# Reading a nanobody interface on a peptidase M28 protein

The target is a peptidase M28 domain-containing protein from the Bacteroidota/Chlorobiota group, possibly just one domain of it. The binding site spans helix, strand and loops, and is rich in glutamate.

Target sequence: MEGNRKDEYVVFSAHYDHIGIRQPNTANADSIANGANDNASGTTAVIELAKYFKSKGKPERTLLFVAFTAEESGGYGSQYFSKQLEPDQIMAMFNIEMIGKPAVEGPNTAWITGFEKSSFGELLQKSAEGTIYEFYPDPYPNQNLFYRSDNATLARLGVPAHTISTTPIDVDPDYHQVSDEFETINVAHLTNTIRAISQAAVGIVSGQDTPTRVDASQLN

Starting binder, a 125-residue nanobody (VHH): EVQLVESGGGLVQPGGSLRLSCAASGFTLSRHQMSWVRQAPGKGLEWIGRIYKRGFVLYNPSLKSLVTISRDNSKNTLYLQMNSLRAEDTATYYCARNLYYDFVTGEIDTEGAYWGQGTTVTVSS

Backbone model:
Amino acid sequence: MEGNRKDEYVVFSAHYDHIGIRQPNTANADSIANGANDNASGTTAVIELAKYFKSKGKPERTLLFVAFTAEESGGYGSQYFSKQLEPDQIMAMFNIEMIGKPAVEGPNTAWITGFEKSSFGELLQKSAEGTIYEFYPDPYPNQNLFYRSDNATLARLGVPAHTISTTPIDVDPDYHQVSDEFETINVAHLTNTIRAISQAAVGIVSGQDTPTRVDASQLN
Amino acid sequence: EVQLVESGGGLVQPGGSLRLSCAASGFTLSRHQMSWVRQAPGKGLEWIGRIYKRGFVLYNPSLKSLVTISRDNSKNTLYLQMNSLRAEDTATYYCARNLYYDFVTGEIDTEGAYWGQGTTVTVSS
């Protein structure tokens, strides 16, 4: 989706691959990890965001809507993508994962990986001012989630590339399990989260806000 | 009318502790993210931290071990607990609503923010 600033890009991304086939257990006939929350929910968000921003007319910045492959197998799609554009042309990356279930922090909230590594999270919080939604730091710092998703390749090149999620990964019984199916998804929560991301992105998409670069020398 | 009134400042010896208060009126404190900032004499603003609507607190990494931000929603009051105070902690302390911080550049975005009058802490023998 080309914008008025042809050389300034905003990326909305999700991976769409699943964990693969797991051995069946005796209590569950479904041996395929369908990945409804990880990450059909994120892929749905990218599609809906593309529809939303298309309905708003020509954007100020160029918008890219990307589905990555092989994230669960080592992130090969995001590595290929990172070589196709100059990193300095990418103003922000909204990598969306596991938004089908409400956070422990409650409804209408989302967490952002690497919150302190750029101004991305602060700008989303600023754009959400006056709404019912809140964006806050990743509550699972010991899991190094910033480095475990498709944002990591671009972040290592200095891009303010971050993952947005809602899922309480420490208590979700369906996380990376064959039970991660559509029936476990809170559709109202998913819809509200997509709407929140669309609203929070306005400052960056409009060019009023530009996240600071990640200091790659401070990354692992 | 939105009002923020800081109190609890004063003279304290090095190594001492203080708890600052910020009484809010004209809005419900727990419906907004709130920050503490300080300004040493002749210096720029320094962001101390933020409490989110749901109670999560994010601190300036350089101050994290020295301060605790809390609130009492029944009193509509924000608190800053400071321990092991040093001469360099001498400053005017403000609470603010709608204040944003850049962790990379250290810049504070005050546009559209609501401020208190400040309370002065002096750390001196």
């Amino acid at each position: 989706m080309e914008g008025n600033r042809k050389d300034e890009y905003v990326v909305f991304s999700a991976h769409y691959d699943h964990i693969g086939i797991r051995q069946p257990n005796t209590a569950n006939a479904d041996s395929i990890a369908n990945g409804a929350n990880d990450n059909a929910s994120g892929t749905t968000a990218v599609i809906e965001l593309a529809k939303y921003f298309k309905s708003k007319g020509k954007p100020e910045r160029t918008l890219l809507f990307v589905a990555f492959t092989a994230e669960e197998s080592g992130g090969y799609g995001s590595q290929y993508f990172s070589k196709q554009l100059e990193p300095d042309q990418i103003m922000a990356m909204f990598n969306i994962e596991m938004i089908g279930k409400p956070a422990v922090e409650g409804p209408n909230t989302a967490w952002i990986t690497g919150f302190e590594k750029s101004s991305f999270g602060e700008l989303l919080q600023k754009s959400a001012e006056g709404t019912i939604y809140e964006f806050y730091p990743d509550p699972y710092p010991n899991q190094n989630l910033f480095y475990r998703s498709d944002n990591a390749t671009l972040a290592r090149l200095g891009v303010p590339a971050h993952t947005i999620s809602t899922t309480p990964i420490d208590v979700d019984p369906d996380y990376h399990q064959v039970s991660d199916e559509f029936e476990t998804i809170n559709v109202a929560h998913l819809t509200n989260t997509i709407r929140a991301i669309s609203q929070a992105a306005v400052g960056i998409v409009s060019g009023q806000d530009t996240p600071t670069r990640v200091d790659a020398s401070q990354l692992n | 009318e939105v009002q923020l009134v800081e109190s609890g400042g004063g003279l304290v010896q090095p190594g001492g502790s203080l708890r600052l208060s910020c009484a809010a009126s004209g809005f419900t404190l727990s419906r907004h993210q709130m920050s503490w900032v300080r300004q040493a004499p002749g210096k720029g603003l320094e962001w101390i931290g933020r409490i989110y609507k749901r109670g999560f607190v994010l601190y300036n990494p350089s101050l994290k071990s020295l301060v605790t931000i809390s609130r009492d929603n029944s009193k509509n009051t924000l608190y800053l607990q400071m321990n092991s105070l040093r001469a360099e902690d001498t400053a005017t302390y403000y609470c603010a609503r709608n204040l944003y911080y850049d962790f990379v550049t250290g810049e504070i975005d005050t546009e559209g923010a609501y401020w208190g009058q400040g309370t002065t802490v002096t750390v001196s023998s």

All structures and binding effects here are predicted by computation, not measured at the bench. Numbering is sequential along each chain, rather than by an antibody scheme.

Initially, the binder's CDR2 loop lies mainly against target E134, Y136 and P137, while CDR3 reaches from target F115 to E129. Each candidate is made from the best design so far and compared with it.

## 1. F103->S

F103->S is likely a large setback. Binder F103, in CDR3, rests against target F115 and E116; with serine, no reliable binding arrangement emerges. The small polar side chain probably cannot replace the ring's broad nonpolar surface. F103 stays.

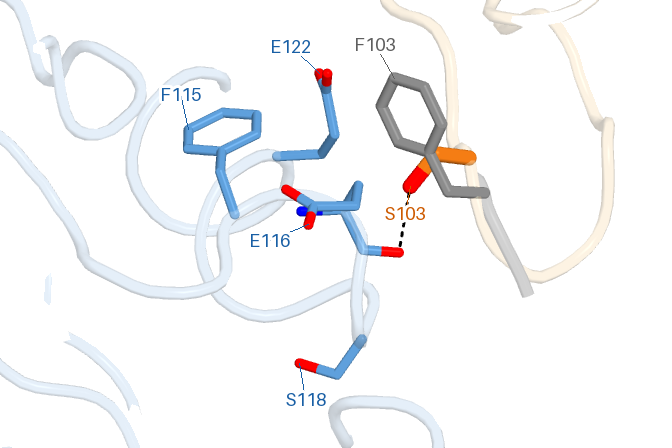
Binder F103->S near target F115, E116, S118 and E122, with the old side chain gray, the new one orange and target residues blue. In every panel, a dashed line is a polar contact in that particular model; a bond that most other predictions lack is treated as absent in the text.

## 2. R54->P

The predicted effect of R54->P on binding is a large reduction. Binder R54, in CDR2, lies against target E105, whereas the mutant cannot be placed with confidence. Proline restricts the backbone and lacks an amide hydrogen, so it may distort the loop. The mutation is dropped.

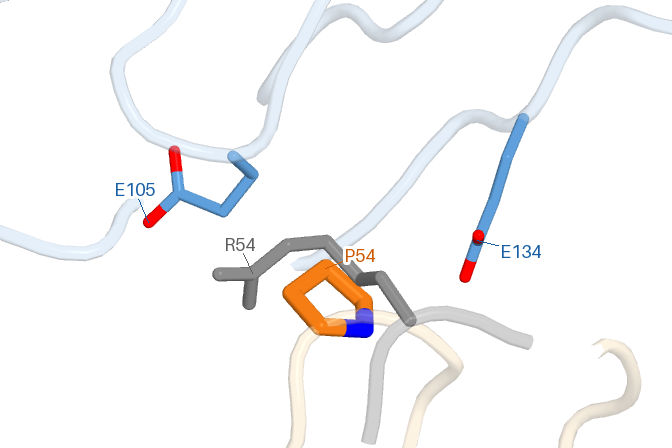
Binder R54->P near target E105 and E134.

## 3. Y52->N

Binding after Y52->N is predicted to be far worse than that of the best design so far. This CDR2 tyrosine sits against target E134, Y136 and P137. With asparagine the complex becomes uncertain, plausibly because a short amide cannot cover that stretch of strand. Y52 remains.

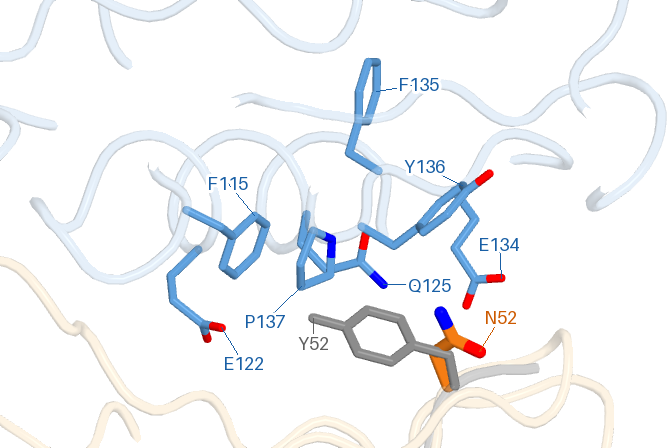
Binder Y52->N, laid onto the earlier design's pose, near target F115, E122, Q125 and E134 through P137.

## 4. N98->Y and F103->Y

Together, N98->Y and F103->Y are likely a major setback. In CDR3, N98 meets target E129, and F103 meets target F115 and E116. The double mutant has no dependable placement. Either extra bulk at 98 or a hydroxyl at 103 could be responsible, and neither mutation is kept.

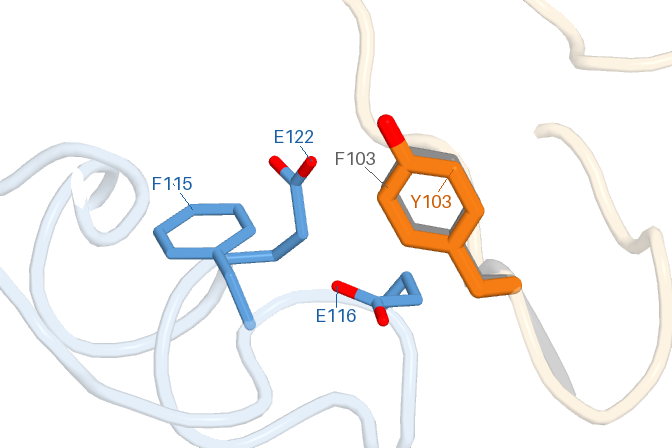
Binder F103->Y near target F115, E116 and E122.

## 5. R54->Y

The computed effect of R54->Y on binding is about neutral. Tyrosine trades arginine's contact with target E105 for contacts with E134 and Y136. Positive charge therefore seems dispensable here, which fits a backbone explanation for the proline result. The starting design remains the best so far.

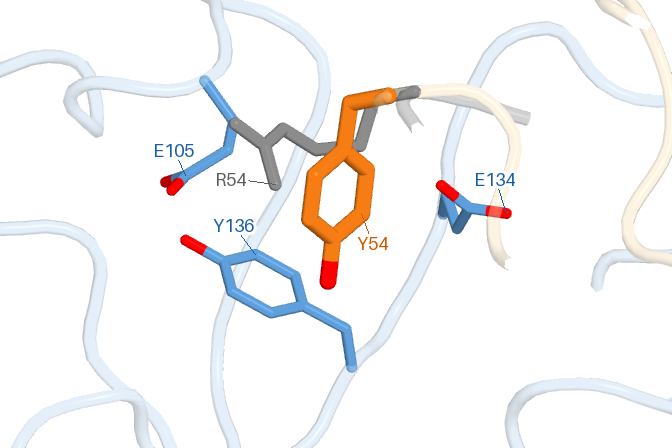
Binder R54->Y near target E105, E134 and Y136.

## 6. D102->N

Binding after D102->N is expected to be better than that of the best design so far. Both versions of this CDR3 residue only graze target S119 and T212. Elsewhere, binder Y52 gains a hydrogen bond to the target F135 backbone, and binder F56 gains contact with target Y136. Binder Y52 and R54 lose their respective contacts with target P137 and E105.

Asparagine keeps roughly the same shape while removing a negative charge, which may suit this acidic site. The mutation is carried forward.

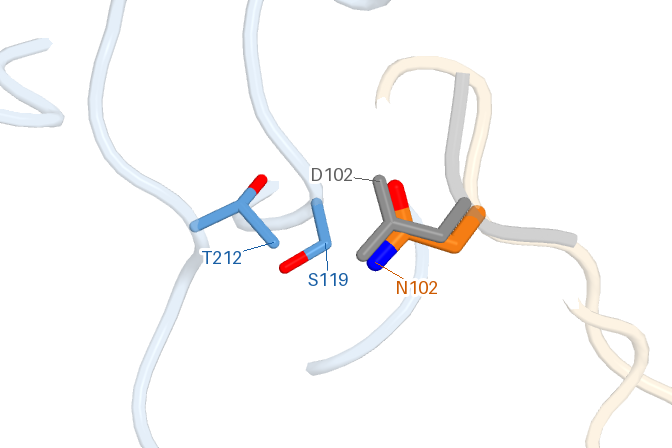
Binder D102->N near target S119 and T212.

## 7. N98->S and F103->D

The pairing of N98->S with F103->D is likely a large setback. Binder N98 touches target E129, and binder F103 now lies against target F115, E116 and E122. After mutation, no trustworthy complex is found. Replacing a ring with a carboxylate beside two glutamates could cost packing and add repulsion, though the serine may also contribute. Both are discarded.

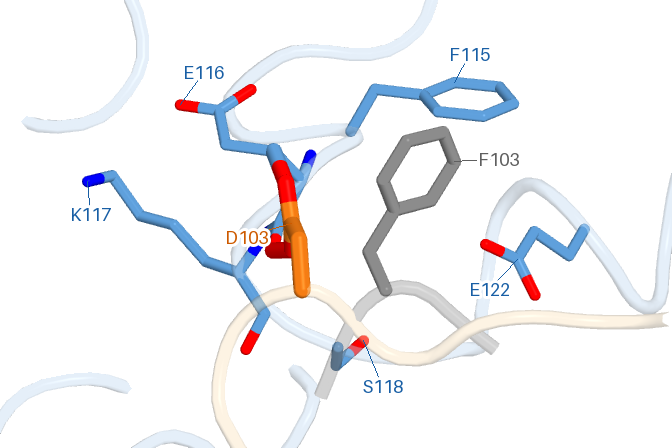
Binder F103->D near target F115, E116, K117, S118 and E122.

## 8. Y52->F and Y100->E

The modelled effect of Y52->F with Y100->E is a large reduction in binding. Binder Y52 contacts target Q125, E134 and Y136 and hydrogen-bonds to the F135 backbone. In CDR3, Y100 leans on target Q125 and K126 and hydrogen-bonds to E129.

The mutant's position is unresolved. Phenylalanine lacks tyrosine's hydroxyl, and glutamate would bring a like charge near target E129; either could matter. Both tyrosines stay.

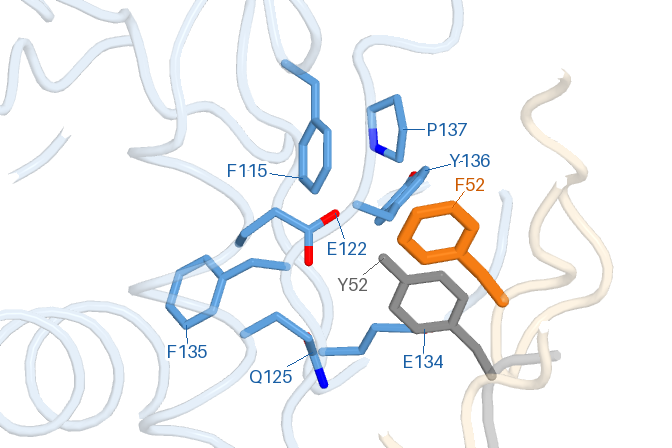
Binder Y52->F near target F115, E122, Q125 and E134 through P137.

## 9. I108->V

Binding after I108->V is predicted to exceed that of the best design so far. Valine shortens this CDR3 side chain by one carbon. Neither residue touches the target consistently, so the contacts do not explain the gain. V108 is kept alongside N102.

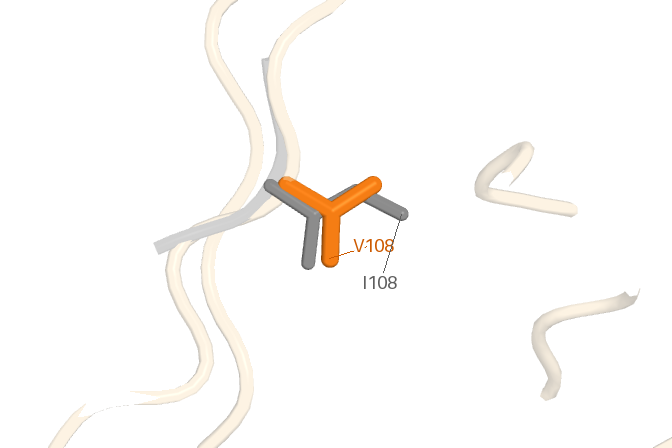
Binder I108->V, with no target residue close enough to draw.

## 10. Y52->I and K53->N

Combining Y52->I and K53->N is likely a severe setback. These CDR2 neighbours hold the target strand and the loop before it. Binder Y52 hydrogen-bonds to the target F135 backbone amid Q125, E134 and Y136. Binder K53 bonds to the target T131 backbone, lies against E134, and also bonds to E134 through its own backbone.

No convincing arrangement survives. Shorter side chains may fail to sustain this network, but their effects cannot be separated. Neither is adopted.

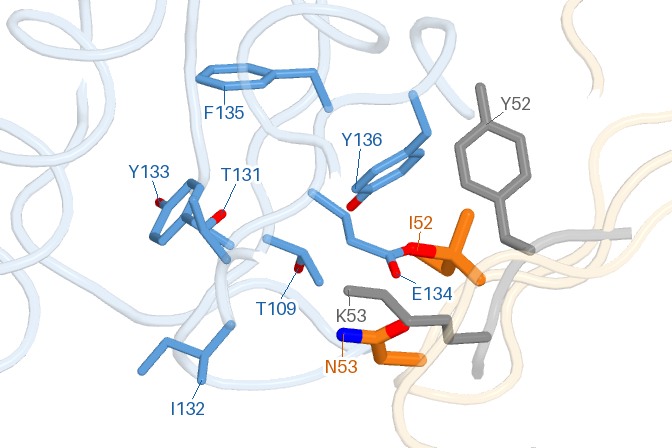
Binder Y52->I and K53->N near target T109 and T131 through Y136.

## 11. R54->P and E111->S

The expected effect of R54->P with E111->S is a large reduction in binding. Binder R54 now hydrogen-bonds to the target P107 backbone, touches T109 and forms a salt bridge with E134. Proline instead meets target E105 and Y136, and the bonds from binder Y52 and K53 to the target F135 and T131 backbones disappear.

CDR3 position 111 only brushes target K126, before and after. Proline is the likelier cause, since it fares poorly alone in candidate 2. The pair is dropped.

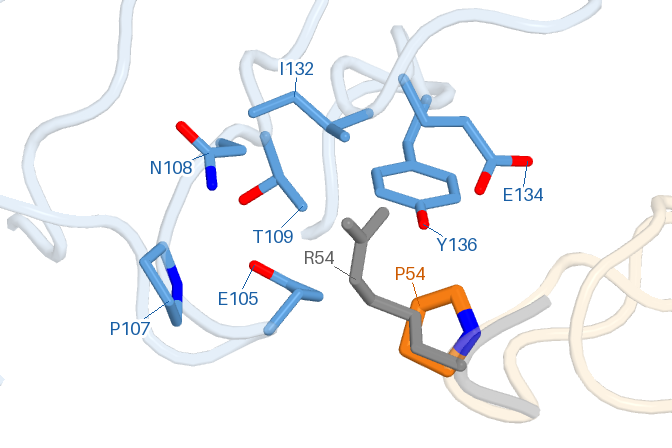
Binder R54->P near target residues including E105, P107, T109, E134 and Y136.

## 12. G106->K and E111->S

Binding after G106->K and E111->S is computed to be better than that of the best design so far. In CDR3, neither glycine nor lysine at 106 makes a lasting target contact, and position 111 still only skims target K126.

Both mutations shift the binder's charge in the positive direction, which might help near an acidic surface. Direct contacts offer no explanation, and neither mutation can take sole credit. Both are carried forward.

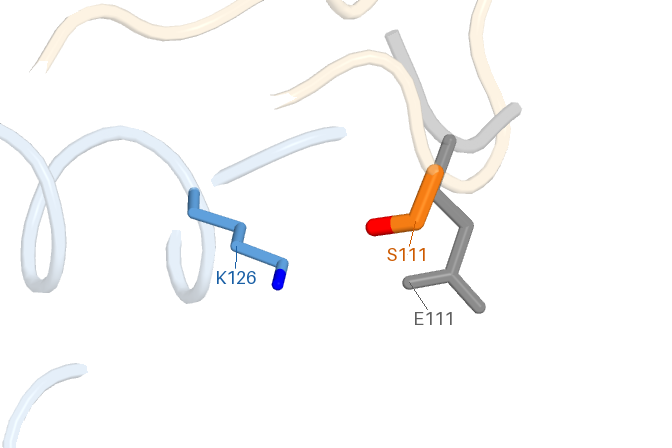
Binder E111->S near target K126.

## 13. K53->Y

K53->Y is likely a large setback. The CDR2 lysine hydrogen-bonds with target T131 and E134, while the tyrosine variant cannot be reliably positioned. A flexible, positive side chain probably suits this spot between backbone and glutamate better than a bulky neutral ring. K53 stays.

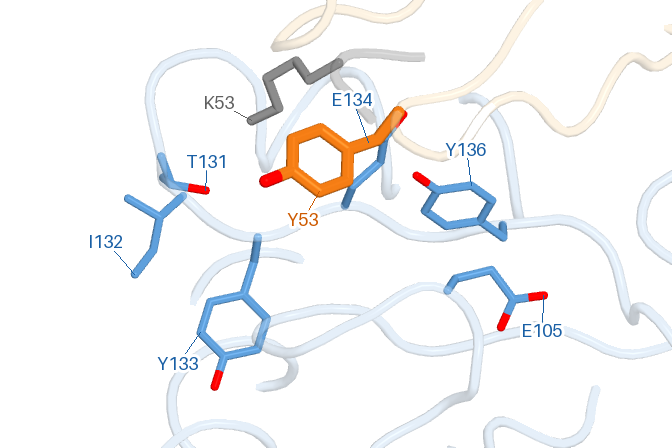
Binder K53->Y near target E105, T131 through E134, and Y136.

## 14. F103->G

The predicted effect of F103->G on binding is a large reduction. Glycine keeps none of the ring's steady contacts with target F115, E116 and E122, and binder L58 also loses touch with target F115. As with serine, lost packing is the probable cause. F103 is retained.

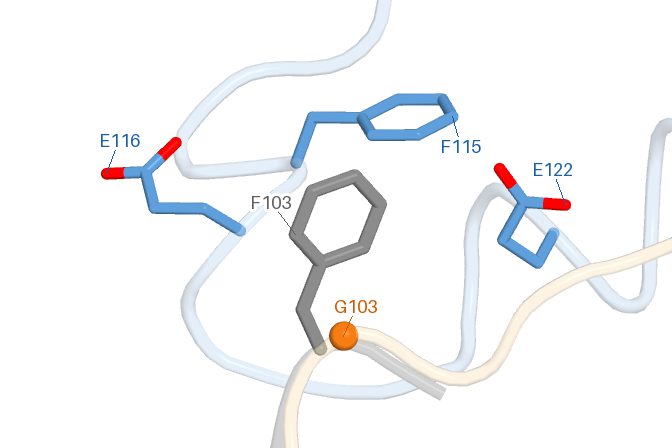
Binder F103->G near target F115, E116 and E122.

## What the predictions favor

The best design overall is candidate 12, carrying D102->N, G106->K, I108->V and E111->S. It is predicted to bind far better than the start, with a confidently modelled interface.

Final sequence: EVQLVESGGGLVQPGGSLRLSCAASGFTLSRHQMSWVRQAPGKGLEWIGRIYKRGFVLYNPSLKSLVTISRDNSKNTLYLQMNSLRAEDTATYYCARNLYYNFVTKEVDTSGAYWGQGTTVTVSS

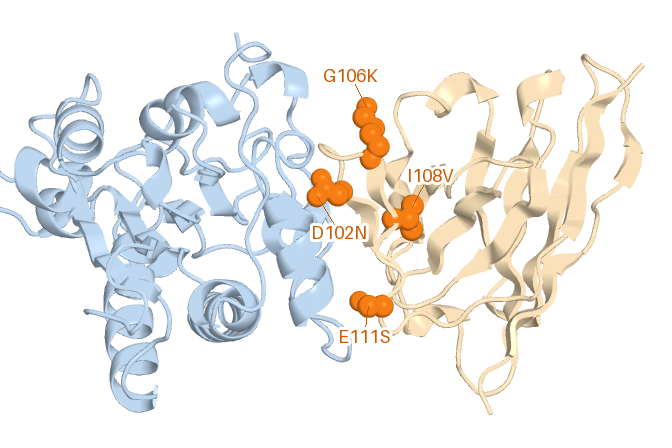
The final complex, with the target pale blue, the binder pale orange and side chains that differ from the start as orange spheres.

The predictions favor an aromatic ring at binder 103 against target F115, E116 and E122, tyrosine at binder 52 along the target strand, and lysine at binder 53 beside target T131 and E134. Binder 54 accepts arginine or tyrosine.

Binder N98 and Y100 meet target E129, but change only in pairs with other positions, so their individual importance is uncertain. Untested supports include salt bridges from binder R50 and D109 to target E122 and K126 respectively, a backbone hydrogen bond from binder Y101, and packing by binder F56, L58 and V104.

Predicted gains come from CDR3 positions with little or no direct contact, mostly through mutations that remove negative charge or add positive charge. The predictions favor making such peripheral adjustments while avoiding proline at binder 54, small side chains at 52 or 103, and tyrosine at 53.